How does a small protein grip a surface lined with arginines? The site on this target, an immunoglobulin I-set domain-containing protein from Onchocercidae, sets long, flexible, positively charged side chains beside a few nonpolar ones. A binder must repay the cost of stripping water from the charged groups while also fitting the greasy patch. Everything said here about structures and binding comes from computation, not measurement.

The target sequence, possibly a single domain of the protein, is: MVYDDLAGIEPKFLQNLKYDEIYDCLQLACHVSGYPIPYVTFHFRNRRITSNQRINIDRKNDWWILRINNCTVDDEGKYIAVARNRIGRVISSCSVILSNKDPTTYIADV

The starting 69-residue minibinder is: GLRVLDAFINEEPGQPDILAVEIEDDDGEEYFFQAIVKDGKIISIIDSEYVNEDVVKTLHESLKRLALQ

Computed backbone of the complex, before any changes:
Amino acid sequence: MVYDDLAGIEPKFLQNLKYDEIYDCLQLACHVSGYPIPYVTFHFRNRRITSNQRINIDRKNDWWILRINNCTVDDEGKYIAVARNRIGRVISSCSVILSNKDPTTYIADV
Amino acid sequence: GLRVLDAFINEEPGQPDILAVEIEDDDGEEYFFQAIVKDGKIISIIDSEYVNEDVVKTLHESLKRLALQ
């Protein structure tokens, strides 16, 4: 008989949370190991991020991907990923700065 | 009232210890708070937009409970 608690491995970020900006889409990704397979949640401005029309959260193998479409300056800031299993918890974060600024602000300087 | 969904201390070498607490309010809204911890005490709360008296109390109670484990 295998003791699952004794066989478990705490979560670890094989790749810490990082972002990429593709057009007006903000994509954050992290790579997580652990046993049992960890569950990852994403957080922004003290709130858990959940999927909706603009926001998609996917898991493929051990990669967790947060995709935010039509991102704006309001999406800039610190994002937090928490990986959890029954053995432990680990956090990774990154700060998003978008390069695609509102062109109206640029024109207003004229 | 606030219900604690998860609470833990994140410890990384060369970084401050971070208390992380996930909370649900009566409307089912989920919040995530972090606090810097030193010598068993909360010394600051990170990203404090939704912090109120009940959140502060919950953070202190969570830290105390974790220290007893």

The target presents a strand face, including His43, Ile80, Val82, Arg84, Arg89 and Ile91, and a loop running from Arg45 to Arg48. The binder meets these mainly with its first and third strands. Every substitution is in the binder, and each candidate is built on and compared with the incumbent, the best design so far.

## Candidate 1: Phe8Met

The predicted binding verdict on Phe8Met: greatly worsened. Phe8, on the first strand, rests against the target's Val82, Arg89 and Ile91, and with methionine no reliable complex emerges. A flat, rigid ring probably covers this patch better than a flexible chain.

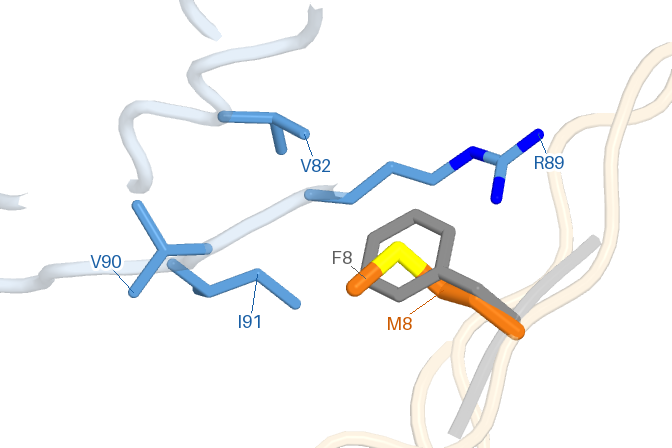
Phe8Met near target Val82, Arg89 and Ile91, with the old side chain gray, the new one orange and target residues blue. In every panel, a dashed line is a polar contact in that particular model; the discussion ignores those that don't recur across predictions.

## Candidate 2: Glu12Phe + Tyr50Trp

Glu12Phe + Tyr50Trp seems, in the prediction, highly unfavorable to binding. Both loop positions start at the fringe, Glu12 grazing the target's Ile91 and Tyr50 its Arg45 and Asn46. The variant has no dependable placement, and those faint contacts do not explain why.

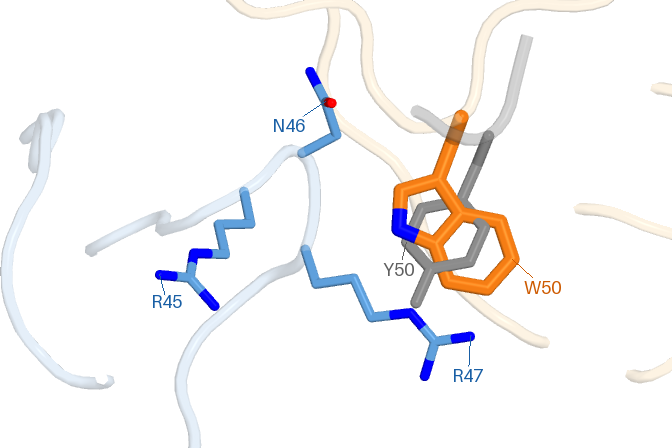
Tyr50Trp beside target Arg45, Asn46 and Arg47.

## Candidate 3: Glu22Arg

Glu22Arg is predicted to give a far poorer binder than the incumbent. Glu22, on the second strand, forms a salt bridge with the target's Arg84. Reversing its charge plausibly turns attraction into repulsion, and the binding arrangement becomes uncertain.

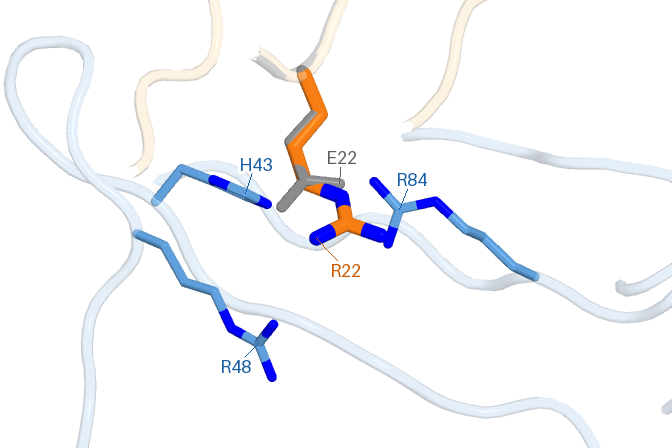
Glu22Arg, overlaid on the earlier design's pose, with target His43, Arg48 and Arg84.

## Candidate 4: Asp6Asn + Ser48Trp

The Asp6Asn + Ser48Trp variant is dropped, with much weaker predicted binding. Asp6, on the first strand, pairs with the target's Arg84 and Arg89, whereas loop residue Ser48 has no consistent partner. No convincing complex remains. Neutralizing the aspartate is a natural suspect, but the bulky tryptophan could also be responsible.

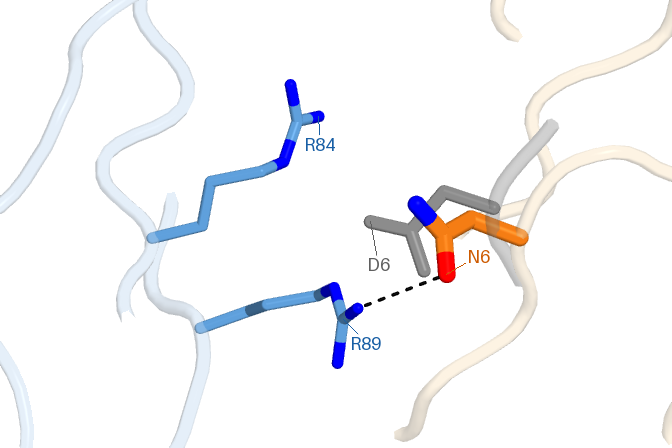
Asp6Asn with target Arg84 and Arg89.

## Candidate 5: Val37Ala

For Val37Ala, the computed binding verdict is steady. Neither side chain at this third-strand position keeps contact with the target, so trimming it presumably costs the interface little. The starting design remains the incumbent.

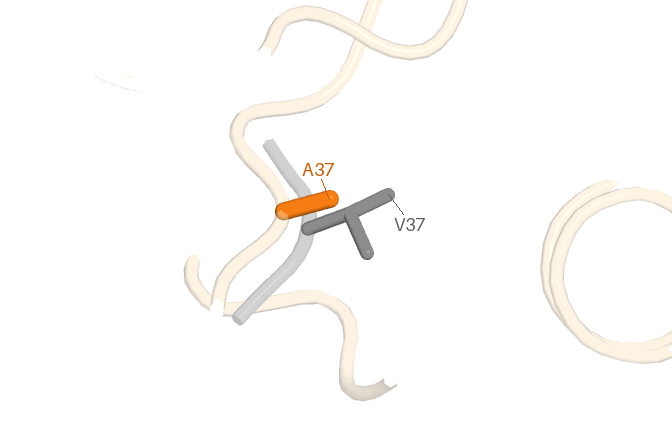
Val37Ala, with no target residue near enough to be drawn.

## Candidate 6: Glu29Phe + Phe32Tyr

Glu29Phe + Phe32Tyr appears unfavorable to predicted binding. On the third strand, Glu29 pairs with the target's Arg47, while Phe32 lies against its His43, Ile80 and Val82 and hydrogen-bonds through the backbone to its Asn46. The variant cannot be placed with confidence. Either losing a charge or pushing a hydroxyl into a largely nonpolar patch could be costly.

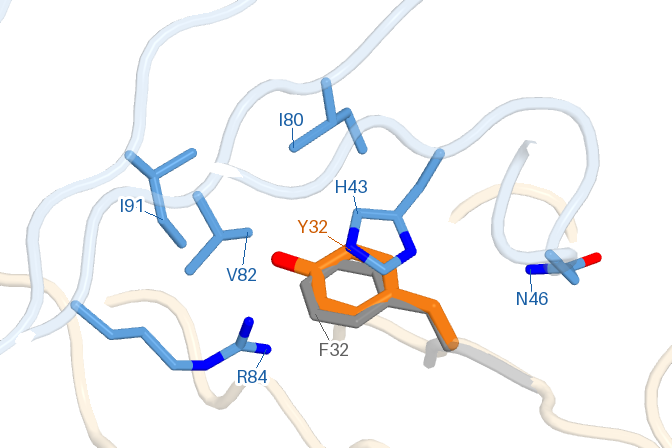
Phe32Tyr among target His43, Asn46, Ile80 and Val82.

## Candidate 7: Glu49Tyr

Glu49Tyr is expected to make a better binder, and becomes the incumbent. Glu49 only brushes the target's Asn46, but Tyr49 settles against target Arg45 and hydrogen-bonds to Asn46 through its backbone. Binder Glu30 and Tyr50 also gain backbone hydrogen bonds, to target Arg48 and Asn46 respectively.

An aromatic ring can offer an arginine both a broad surface and a cation–π attraction. Here that may help seat the whole loop, which the glutamate, despite its complementary charge, did not do.

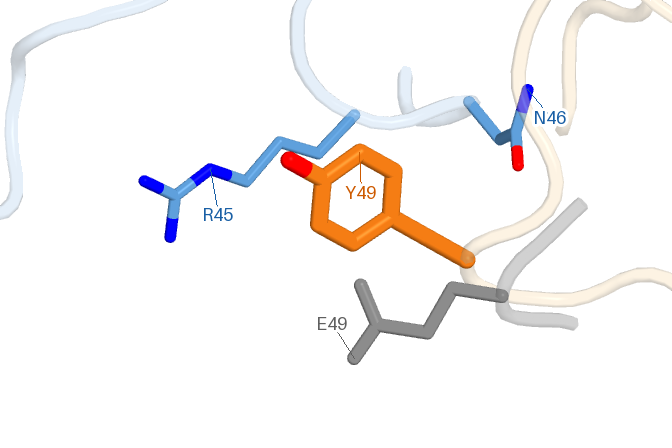
Glu49Tyr beside target Arg45 and Asn46.

## Candidate 8: Glu30His + Tyr49Met

The Glu30His + Tyr49Met variant is set aside, as it is expected to bind less well. His30 keeps the backbone hydrogen bond to the target's Arg48 but loses the glutamate's salt bridge and packing. Met49 gives up target Arg45 and merely skims Asn46, to which binder Tyr50 also loses its hydrogen bond. Either site could account for the decline.

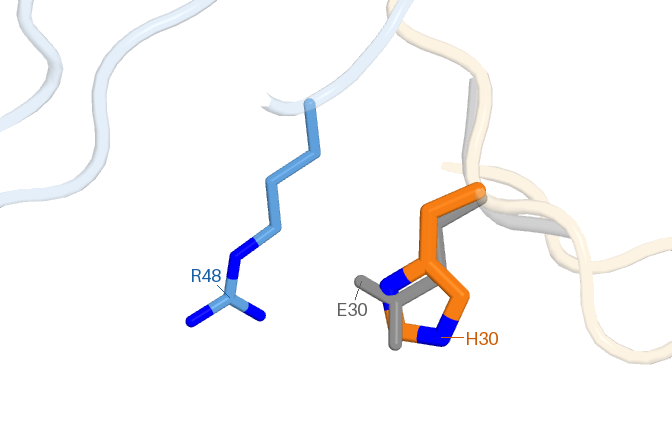
Glu30His with target Arg48.

## Candidate 9: Tyr50Arg

The modelled binding verdict for Tyr50Arg: sharply worsened. In the incumbent, Tyr50 leans on the target's Asn46 and Arg47. With arginine there is no trustworthy pose, perhaps because ring packing is exchanged for a positive charge facing an already positive loop.

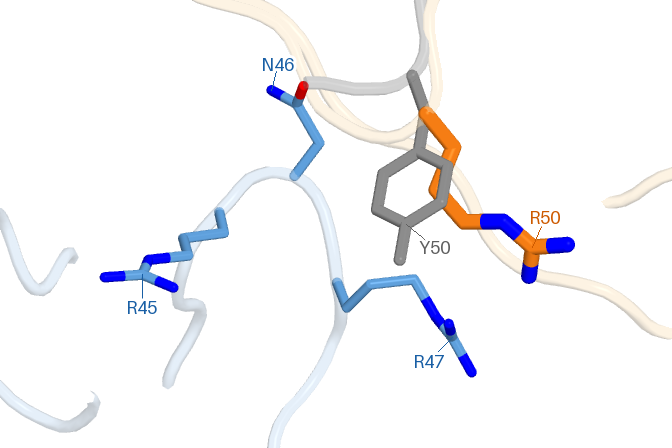
Tyr50Arg, overlaid on the earlier design's pose, with target Arg45, Asn46 and Arg47.

## Candidate 10: Glu29Asp + Phe32Gln

Placed in the incumbent, Glu29Asp + Phe32Gln is predicted to hinder binding. Asp29 preserves the salt bridge to the target's Arg47. Gln32 keeps its contacts with target His43 and Asn46 but leaves Ile80 and Val82. Elsewhere, binder Asp47 gains a salt bridge to target Lys78, and Tyr50 stops packing against Asn46. A polar amide beside nonpolar residues is the likelier problem, though it is not tested alone.

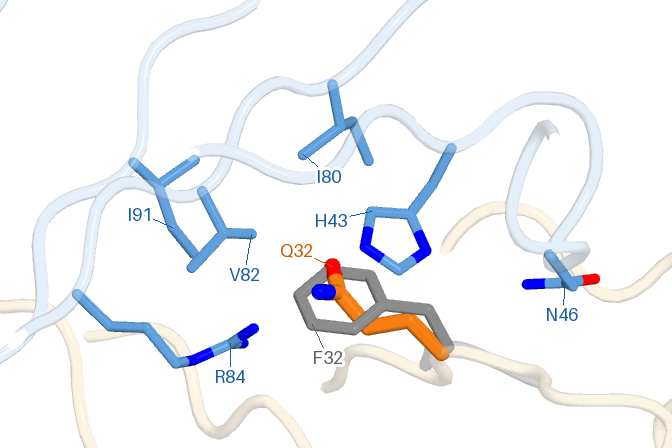
Phe32Gln among target His43, Asn46, Ile80 and Val82.

## Candidate 11: Asn10Gln + Phe32Leu

Asn10Gln + Phe32Leu is modelled as a better binder and takes over as incumbent. On the first strand, Asn10 by now only rests against the target's Ile91, while the longer Gln10 also hydrogen-bonds to its backbone. Leu32 loses target Val82 but retains His43, Ile80 and the bonds to Asn46. Binder Tyr50 picks up target Arg45, and Asp6 loses its bridge to Arg84.

Position 32 evidently need not be aromatic, although the gain cannot be assigned to either substitution.

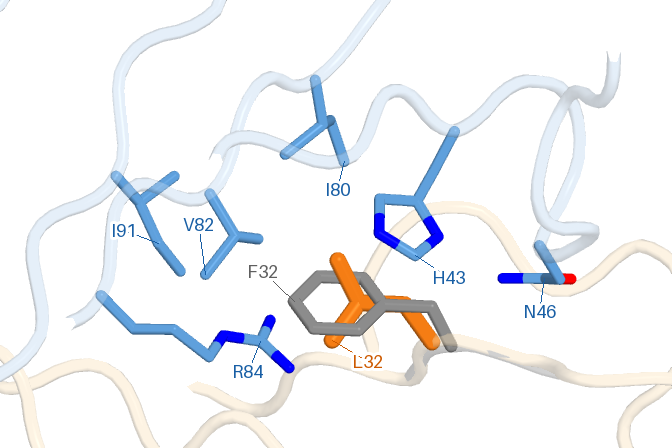
Phe32Leu among target His43, Asn46, Ile80 and Val82.

## Candidate 12: Phe33Thr

The Phe33Thr variant is dropped, its computed binding far worse. Phe33, on the third strand, lies against the target's Asn46, which threonine hardly reaches. Binder Asp6 regains target Arg84, without rescuing the result. The penalty is large for one lost contact, so the ring may also support the binder's own fold.

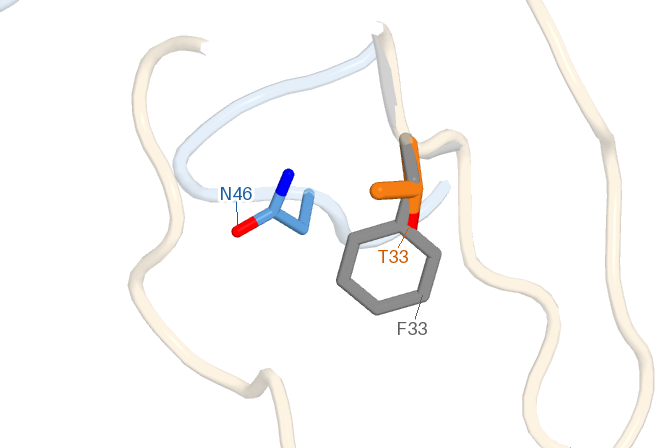
Phe33Thr beside target Asn46.

## Candidate 13: Phe8Met + Gln10Lys

The predicted verdict on Phe8Met + Gln10Lys: binding greatly worsened. Met8 touches the target's Arg89 and Ile91 but misses Val82. Lys10 loses the hydrogen bond to target Ile91 and nearly all contact with it. Methionine alone was already damaging in an earlier background, so the lysine's share is unclear.

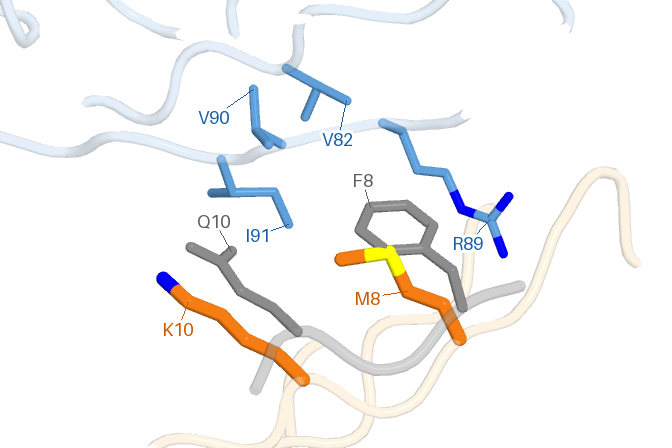
Phe8Met + Gln10Lys near target Val82, Arg89, Val90 and Ile91.

## Candidate 14: Glu11Arg

Glu11Arg seems inconsequential for predicted binding, and the incumbent stays. This loop position has no lasting target contact before or after. The contrast with Glu22Arg suggests that the cost of reversing a charge depends on what it faces.

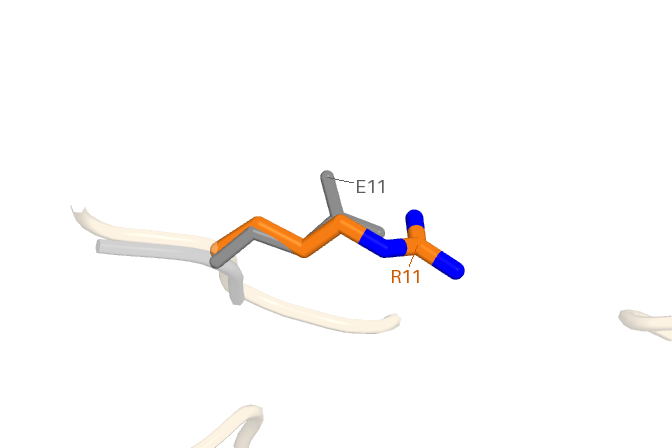
Glu11Arg, with no target residue within drawing range.

## Candidate 15: Ser48Lys

Ser48Lys is predicted to bind better than the incumbent, and replaces it. Serine and lysine alike only graze the target's Asn46. Binder Asp6 recovers target Arg84 and Tyr49 adds packing against Asn46, while Leu32 and Tyr50 each lose a hydrogen bond to Asn46 and Leu32 leaves target Ile80. These mixed changes do not clearly explain the gain, which may be an indirect effect on the binder's loop.

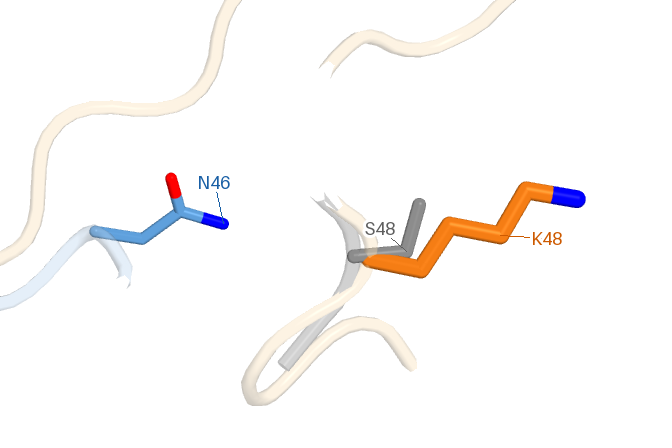
Ser48Lys near target Asn46.

## Candidate 16: Lys48Ile

The Lys48Ile variant is not kept, since it is modelled to bind worse. Isoleucine is just as marginal against the target's Asn46. Binder Leu32 recovers its lost contacts and Asp47 pairs with target Lys78, so additional contacts need not mean a better design. The reason for the decline is not apparent.

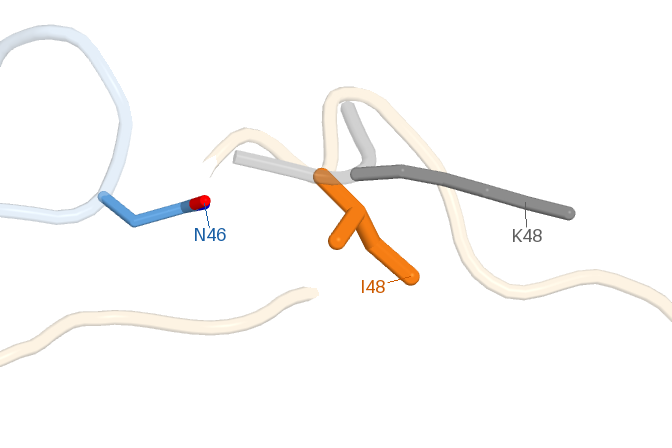
Lys48Ile near target Asn46.

## Candidate 17: Tyr49Leu + Tyr50Trp

For Tyr49Leu + Tyr50Trp, the predicted binding verdict is much worsened. Leu49 holds none of the tyrosine's contacts with the target's Arg45 and Asn46. Trp50 keeps target Arg45 but trades Arg47 for Asn46, and binder Leu32 again recovers its contacts. The disengaged position 49 echoes the methionine variant, though tryptophan at 50 has also appeared in a poor candidate before.

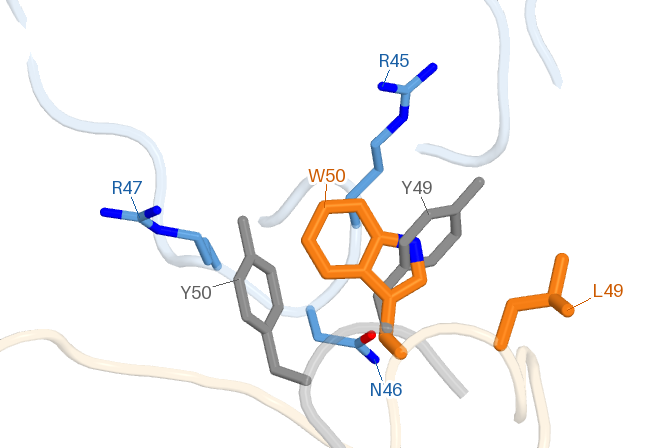
Tyr49Leu + Tyr50Trp with target Arg45, Asn46 and Arg47.

## The resulting design

The best design overall is candidate 15, carrying Asn10Gln + Phe32Leu + Ser48Lys + Glu49Tyr. It is predicted to bind far better than the starting design, with a confidently modelled interface.

Its sequence is: GLRVLDAFIQEEPGQPDILAVEIEDDDGEEYLFQAIVKDGKIISIIDKYYVNEDVVKTLHESLKRLALQ

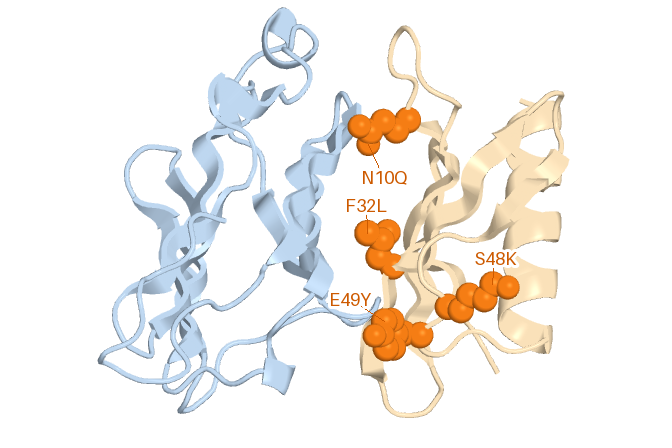
The final complex, with the target pale blue, the binder pale orange and side chains that differ from the start as orange spheres.

## What this target wants

The predictions favor acidic side chains facing the target's arginines: binder Asp6 opposite Arg84 and Arg89, Glu22 opposite Arg84, Glu29 opposite Arg47 and Glu30 opposite Arg48. Only Glu22 is tested on its own.

They also favor aromatic rings at binder position 8, over the target's Arg89 and Ile91, and at 33, 49 and 50, against its Arg45–Arg47 stretch. The best design pairs a nonpolar leucine at 32, beside target His43, with a glutamine at 10 that reaches the backbone of target Ile91. Backbone hydrogen bonds from binder positions 30 and 32 fasten the third strand to the target's loop.

The changes to avoid, on these predictions, are arginine at 22 or 50 and giving up the rings at 8, 33 or 49. More tentatively, so are polar groups at 32 and tryptophan at 50. Positive charge is not ruled out everywhere: away from close contact, arginine is tolerated at 11, and lysine is preferred to serine or isoleucine at 48.